# Side-chain changes in a minibinder against a pyridoxamine 5'-phosphate oxidase family protein

The target was a pyridoxamine 5'-phosphate oxidase family protein from Gammaproteobacteria.

Target sequence: MTTEPTTESMTQSWRVLEQQAPTLASYGKTRLDGRVAYLATIRQSGWPRTHPVTPIIGAGRCFFFADPDSPKVKDLLNVGKYCLHCGMSDNSGSSGEFQITGVAVHVTDPQTRSEAEAVSNFRPATRFVLFELRLGEVLATAYPGGRADRQRWQAAPLS

Starting binder sequence: GKKLPKNSPAGKAQRAKNQDKIDDVKFEIDLLYLGYNQFDGYVRKNAKSAKGAALKKELKKRRKALKAAVAKLRKKVKALKKKFKAKEID

Predicted structure:
């Protein structure tokens, strides 16, 4: 087993995005944190499914809580690949976008769970499981001053 | 209807369709939690406002209704699983 990540498996935490692209990370937080966003998962059949979720961004990680019986939990435990897209504010064509592609990881560590609960805008049910959405790629468009500003970030091996 | 051997090609296809029906009910449960969690967040944001006490009372009512609605849908999931298992052959 190699100790070096492959390109397909390369993901990083939200903290790495904050360190490498602080303006992009700040924009992503305004579009995602505590807001309904749309999580695409891969079903066992290979067909996609999209789920409205509430991402929680803090403590250097992007999280979401889910009912352990939820279809999205089953999907992610089978194939952890996901895409998360922010909500659109209007039909103007200048609402902007923020999209993450990566791997979701089931978090069982109690300290990490406590950190996620502390930064959450709502109180998740005790029985809910926690996922970290690790980032492989970010695609974003913002409209500062009415002009498109398109950004792309990709995870790379650290060091 | 007729029982299908669960590991045959037809049996595997039927199990996939049956799981989709179960997952549709579980998706309804997800939407109930999403709405409740959004309101919980709203109450927390407004906890110190003039209407905070009234919002907390409303949140308690919604939590009770949520638990009842989820319990009914989970009973539906159990009934579907039992129905589909009774139609399988090992």
């Amino acid at each position: 087993m190699t100790t070096e990540p492959t390109t397909e498996s390369m993901t990083q935490s939200w903290r790495v995005l904050e360190q490498q692209a602080p303006t992009l990370a700040s924009y992503g937080k305004t579009r995602l944190d505590g807001r309904v966003a749309y999580l695409a998962t891969i079903r066992q059949s290979g067909w996609p499914r999209t789920h409205p979720v509430t991402p929680i961004i803090g403590a250097g990680r992007c999280f979401f809580f889910a009912d352990p019986d939820s279809p999205k939990v089953k999907d992610l435990l089978n194939v952890g690949k996901y895409c998360l897209h922010c909500g659109m504010s209007d039909n103007s064509g200048s609402s902007g976008e923020f999209q993450i592609t990566g791997v979701a990881v089931h978090v069982t560590d109690p300290q990490t769970r406590s950190e996620a609960e502390a930064v959450s805008n709502f109180r998740p049910a005790t029985r809910f499981v926690l996922f970290e959405l690790r980032l492989g790629e970010v695609l974003a468009t913002a409209y500062p001053g009415g002009r498109a500003d398109r950004q792309r970030w990709q995870a790379a091996p650290l060091s | 209807g007729k029982k299908l051997p669960k590991n045959s090609p037809a049996g595997k296809a039927q199990r996939a369709k049956n799981q989709d029906k179960i997952d549709d009910v579980k998706f309804e449960i997800d939407l109930l939690y999403l709405g409740y969690n959004q309101f919980d967040g709203y109450v927390r944001k407004n906890a110190k406002s003039a209407k905070g006490a009234a919002l907390k009372k409303e949140l308690k009512k919604r939590r009770k209704a949520l638990k009842a609605a989820v319990a009914k849908l989970r009973k539906k999931v159990k009934a579907l699983k039992k129905k589909f298992k009774a139609k399988e052959i090992d």

All structures and binding outcomes below were computed by a predictive model, and none was measured.

1. The first variant combined Asp23Glu and Asp40Lys in the binder's first helix with Arg74Thr in its second. According to the prediction, it bound far worse than the starting design, which remained the incumbent, and it could not be placed reliably on the target. Asp23 had formed a salt bridge with target Lys74, Asp40 with target Arg123, and binder Arg74 with target Asp67 and Asp69. Reversing one charge and removing another plausibly upset this pairing, although no single change could be blamed.

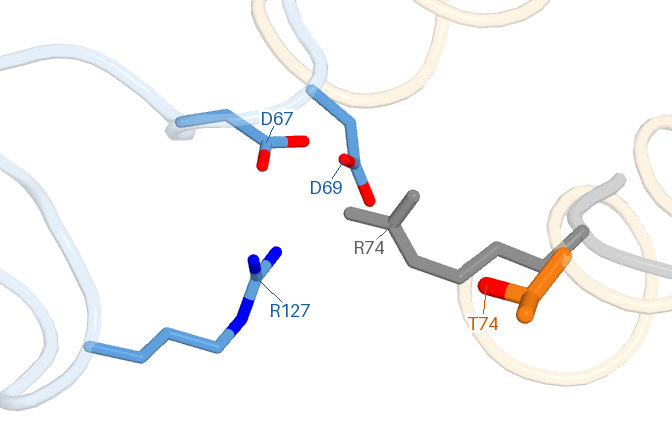
Arg74Thr, overlaid on the earlier pose near target Asp67, Asp69 and Arg127, with the old side chain gray, the new one orange and target residues blue. In every panel, a dashed line is a polar contact in that particular model; a bond that most other predictions lack is treated as absent in the text.

2. Upon Asp24Ser, Lys26Tyr and Asp30Glu, all in the first helix, the complex was predicted to form less readily than with the incumbent. Ser24 lost a marginal contact with target Arg49, which now paired with binder Asp23. Tyr26 lay against target Asp69 and Pro71 as lysine had, and Glu30 retained the hydrogen bond to target Ser70 and the salt bridge to Lys72. These largely conserved contacts did not explain the decline.

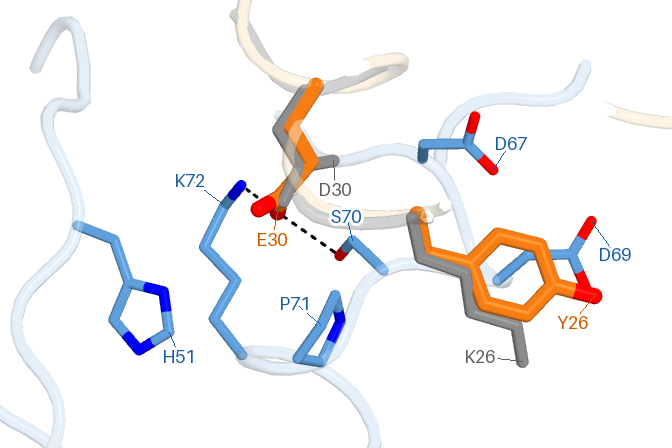
Asp30Glu and Lys26Tyr beside target Asp67, Asp69, Ser70, Pro71 and Lys72.

3. When Asp30Met, Tyr33Leu and Arg44Phe were applied to the first helix, predicted binding fell sharply and no dependable pose emerged. In the incumbent, Asp30 engaged target Ser70 and Lys72, Tyr33 hydrogen-bonded to target Arg127, and Arg44 to the target backbone from Ser120 to Phe122. None of the hydrophobic replacements could supply such polar interactions, a likely cause of the loss.

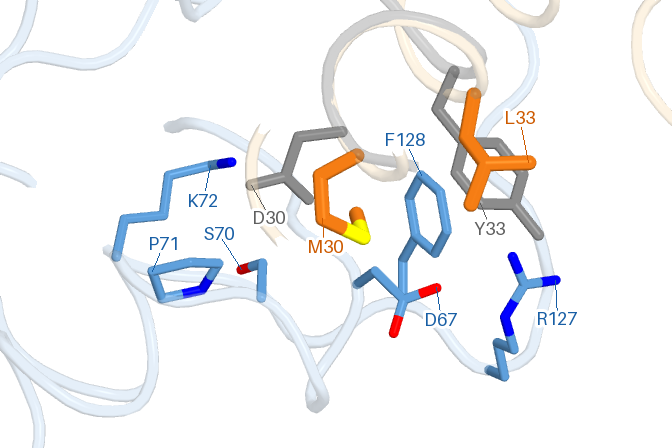
Asp30Met and Tyr33Leu with target Ser70, Lys72, Arg127 and Phe128.

4. The variant carrying Asp23Met, Asp24Tyr and Gly41Leu was predicted to bind far worse than the incumbent, and its position on the target was uncertain. Methionine could not replace the salt bridge from Asp23 to target Lys74. Asp24 had only grazed target Arg49, and Gly41 target Asn121 and Phe122. Lost negative charge or crowding by the larger side chains could each have contributed.

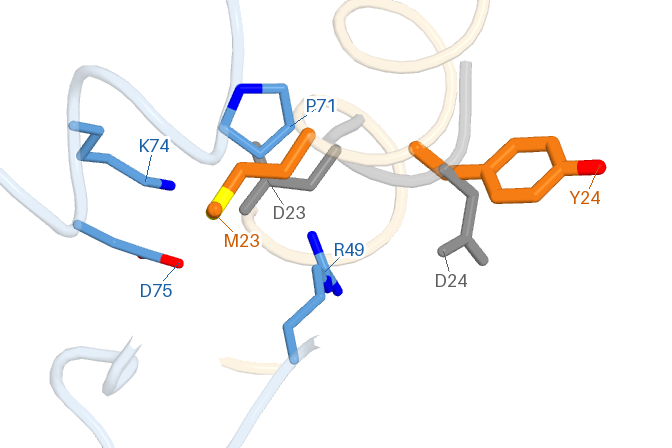
Asp24Tyr and Asp23Met, overlaid on the earlier pose near target Arg49, Pro71 and Lys74.

5. With Leu31Phe, Asp40Glu and Arg74Gln, the modelled complex formed less readily. Phe31 rested on target Pro52 as leucine had. Glu40 kept the hydrogen bond to the backbone of target Arg123 but lost the salt bridge and the packing on Phe122, and binder Arg44 gave up much of its hold on the same loop. Neutral Gln74 no longer engaged target Asp67 and Asp69. Losses at either site might have accounted for the result, and the incumbent stood.

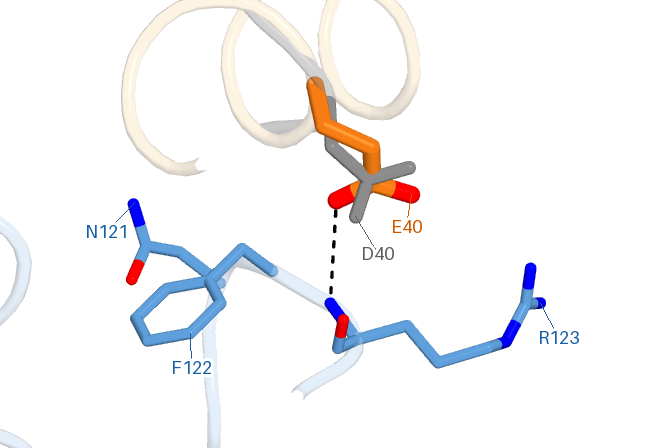
Asp40Glu beside target Asn121, Phe122 and Arg123.

6. When Phe27Met was applied alone, predicted binding rose, and this variant became the incumbent. Phenylalanine, in the first helix, had lain against target His51 and Pro52, whereas methionine reached Arg49 and Pro71. Binder Asp23 also gained a salt bridge to Arg49. A flexible, unbranched side chain apparently suited the space between the target's strand and helix better than a rigid ring.

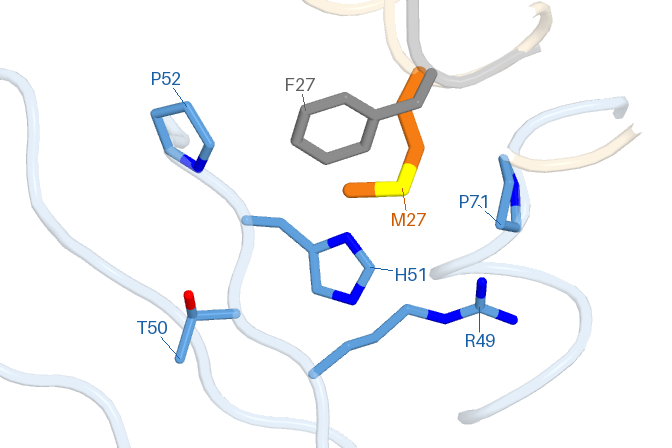
Phe27Met among target Arg49, His51, Pro52 and Pro71.

7. According to the prediction, the Lys26Tyr, Asn37Trp and Glu88Tyr variant bound worse than the incumbent. Tyr26 touched target Asp69 but lacked the lysine's salt bridge to it and contact with Pro71. Trp37 spread beyond the asparagine's partner, target Phe122, to Phe65, Pro124 and Phe128, while loop position 88 stayed clear of the interface. Binder Asp20 and Asp40 lost their salt bridges to target Arg43 and Arg123, suggesting that the added packing came at a cost elsewhere.

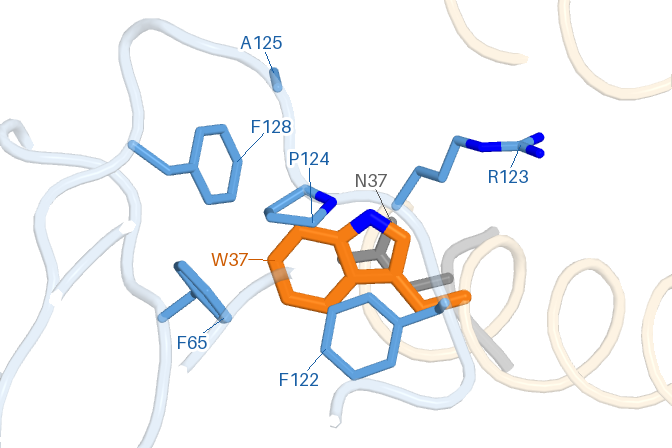
Asn37Trp with target Phe65, Phe122, Pro124 and Phe128.

8. Upon Ile29Lys, Asp30Glu and Leu59Trp, the complex was expected to form far less readily. Lys29 made salt bridges with target Asp67 and Asp69, but binder Arg74 lost its own to those residues, so the lysine may merely have displaced it. Glu30 still paired with target Lys72 but no longer hydrogen-bonded to Ser70. Trp59, in the second helix, only brushed target Arg123, like the leucine before it.

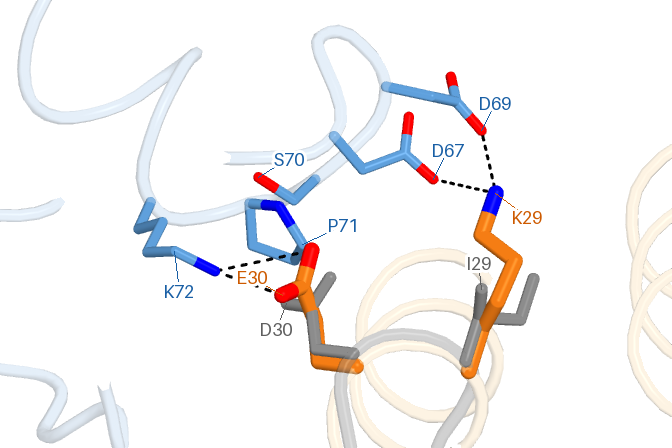
Asp30Glu and Ile29Lys near target Asp67, Asp69, Ser70 and Lys72.

9. When Ala86Lys was introduced in the second helix, predicted binding stayed about level, and the change was not retained. Neither side chain made a lasting contact with the target, so the added charge presumably had nothing to act on.

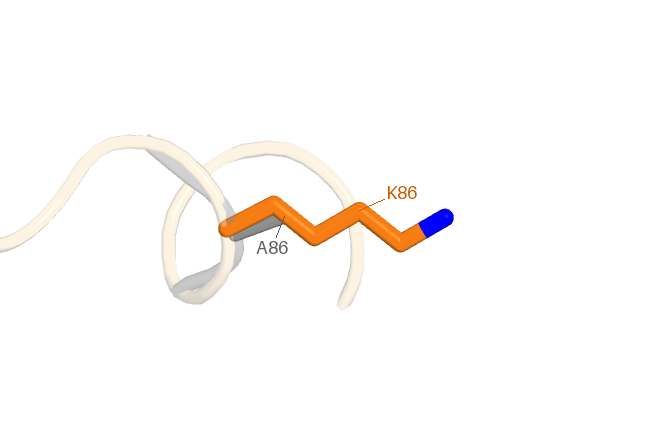
Ala86Lys, with no target residue near enough to be drawn.

10. The Tyr33Gln variant was predicted to bind much as the incumbent did, and was not adopted. Tyrosine had hydrogen-bonded to target Arg127 and packed against Phe128. Glutamine kept the Phe128 contact and hydrogen-bonded to target Asp67 instead. One polar partner seemed able to stand in for another, with no need for an aromatic ring.

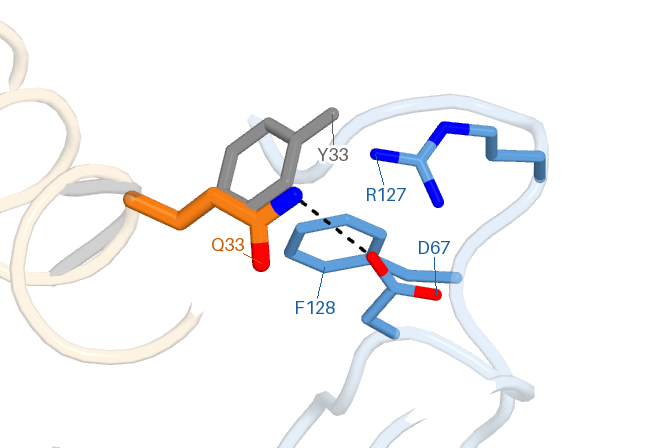
Tyr33Gln with target Asp67, Arg127 and Phe128.

11. With Ala50Lys, the modelled complex formed about as readily as before, leaving the incumbent in place. This binder loop position had no persistent target contact as either alanine or lysine, consistent with the neutral result.

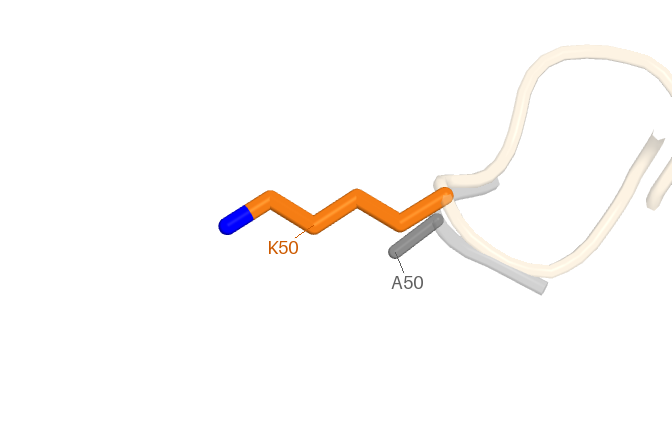
Ala50Lys, with no target residue within drawing range.

12. When Leu34Gln, Asn37Arg and Leu59Phe were applied, predicted binding dropped steeply. Leu34 had nestled against target Val36, Pro52 and Val53. Glutamine kept only Pro52 of these and hydrogen-bonded to Thr54. Arg37 still lay on target Phe122, Phe59 made no stable contact, and binder Met27 moved from target Arg49 and Pro71 to His51. A polar amide on a hydrophobic patch was a plausible cause, though it was not tested alone.

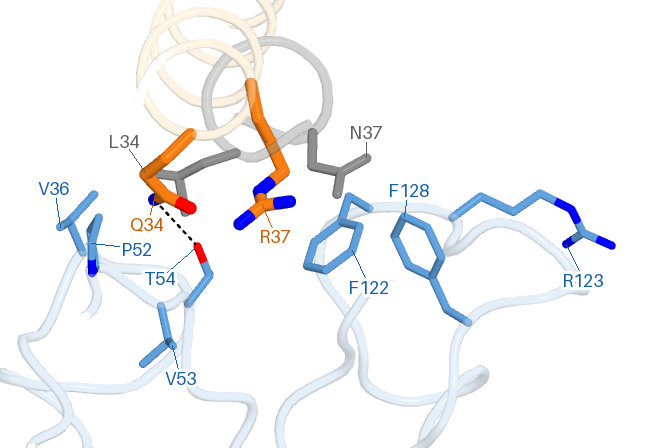
Leu34Gln and Asn37Arg with target Val36, Pro52, Val53, Thr54 and Phe122.

13. According to the prediction, the Asp30Met variant bound far worse than the incumbent, with no trustworthy pose. This change from the third variant was therefore sufficient by itself for a large predicted loss. Although Asp30 sat close to the like-charged target Asp67, its hydrogen bond to Ser70 and salt bridge to Lys72 apparently outweighed any repulsion.

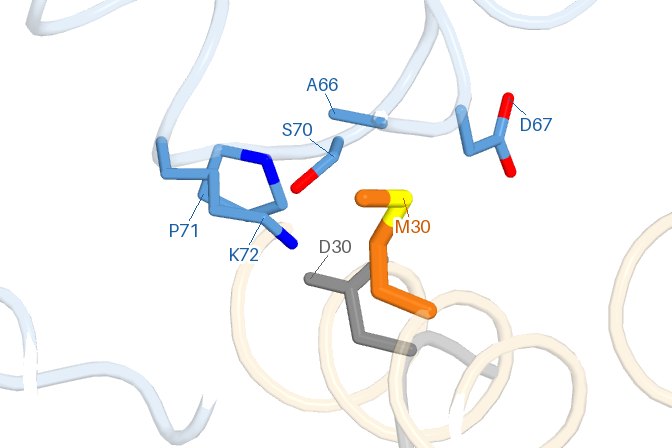
Asp30Met, overlaid on the earlier pose beside target Asp67, Ser70 and Lys72.

14. Upon Leu34Tyr, the complex was predicted to form far less readily. Tyrosine preserved the leucine's packing on target Val36, Pro52 and Val53, and added hydrogen bonds to Thr54 and the Val53 backbone. However, the binder shifted, its salt bridges to target Arg43 and Arg49 passed from Asp20 and Asp23 to Asp24, and its Lys26 lost packing on target Asp69. The ring was probably too large to fit without moving the helix.

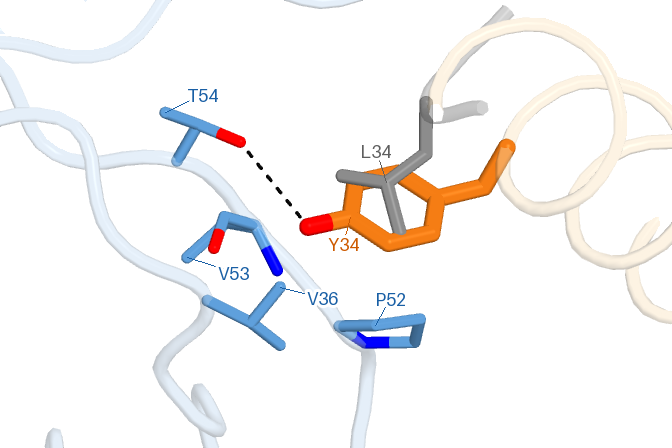
Leu34Tyr against target Val36, Pro52, Val53 and Thr54.

15. When Gln19Met was applied to the first helix, computed binding stayed essentially flat, and the incumbent was kept. Both side chains only skimmed target Lys74, so polarity seemed to matter little at this edge of the interface.

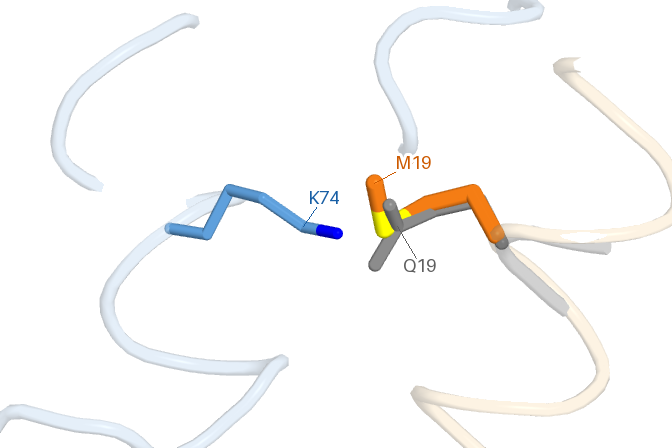
Gln19Met near target Lys74.

16. The variant combining Lys26Tyr, Gly41Ala and Lys67Ala was predicted to bind better than the incumbent and replaced it. Tyr26 gave up the salt bridge to target Asp69 but packed on Asp69 and Pro71. Ala41 turned a glancing contact into packing against target Asn121, and alanine also tends to stabilize helices. Binder position 67, in the second helix, lacked steady contact throughout. The gain came despite binder Asp20, Met27 and Leu31 losing contact with target Arg43, Arg49 and Pro52, respectively. No change could be credited individually, and Tyr26 had also appeared in variants with poorer predictions.

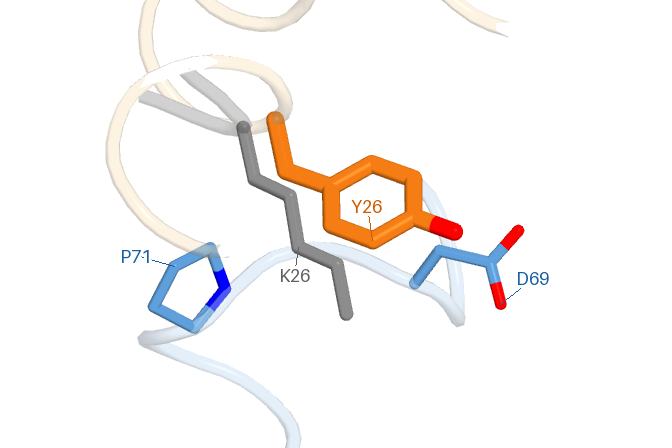
Lys26Tyr beside target Asp69 and Pro71.

17. With Asn37Trp alone, the modelled complex formed less readily than with the new incumbent. Tryptophan again extended from target Phe122 to Phe65, Pro124 and Phe128, while binder Tyr26 lost its contact with target Pro71. That contact had also been absent in the seventh variant, suggesting that the bulky indole disturbed the seating of the helix farther along.

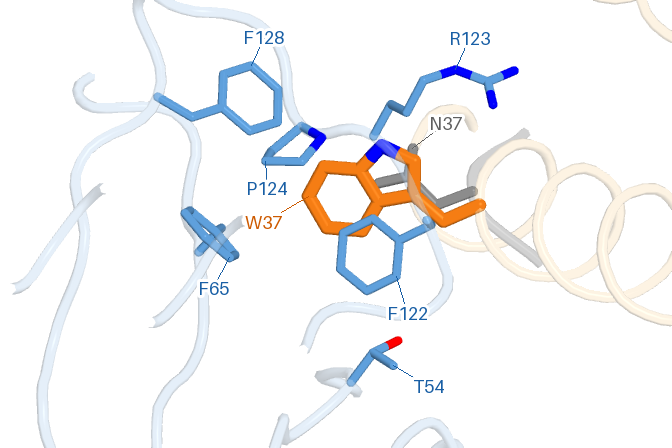
Asn37Trp among target Phe65, Phe122, Pro124 and Phe128.

The best design overall was the sixteenth variant, carrying Lys26Tyr, Phe27Met, Gly41Ala and Lys67Ala. It was predicted to bind far better than the starting design, with a confidently modelled interface.

Final binder sequence: GKKLPKNSPAGKAQRAKNQDKIDDVYMEIDLLYLGYNQFDAYVRKNAKSAKGAALKKELKKRRKALAAAVAKLRKKVKALKKKFKAKEID

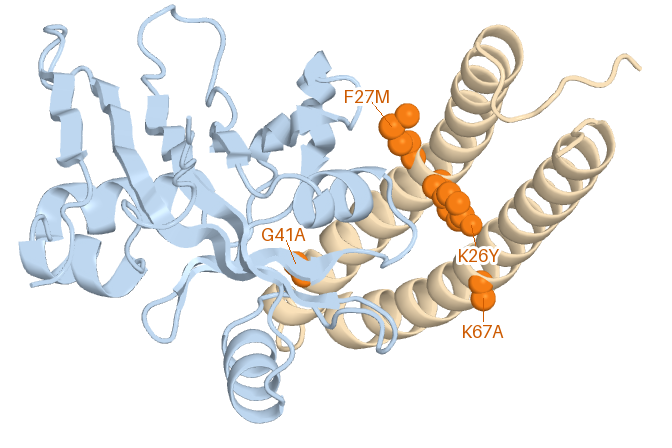
The final complex, with the target pale blue, the binder pale orange and side chains differing from the start as orange spheres.

Taken together, the predictions favored a binder whose first helix matched the target's charges and packed without excess bulk. The clearest preferences were aspartate at binder position 30, against target Ser70 and Lys72; leucine at 34, on Val36, Pro52 and Val53; and flexible methionine at 27, on Pro71. Evidence from combined changes also supported keeping Asp23 opposite target Arg49 and Lys74, Asp40 and Arg44 along the target loop from Asn121 to Arg123, and Arg74 opposite target Asp67 and Asp69. Tyrosine at 26 and small alanine at 41 were favored only as part of a combination. Position 33 accepted tyrosine or glutamine against target Phe128, and the changes at peripheral positions 19, 50 and 86 made little difference.

The predictions disfavored a hydrophobic replacement for Asp30, tyrosine at 34 and tryptophan at 37. Less certainly, they argued against glutamate at 30, glutamine at 34, a lysine at 29 competing with Arg74, and loss of the charges at 23, 40, 44 and 74. Additional local contacts did not improve predicted binding when they appeared to unsettle the rest of the helix.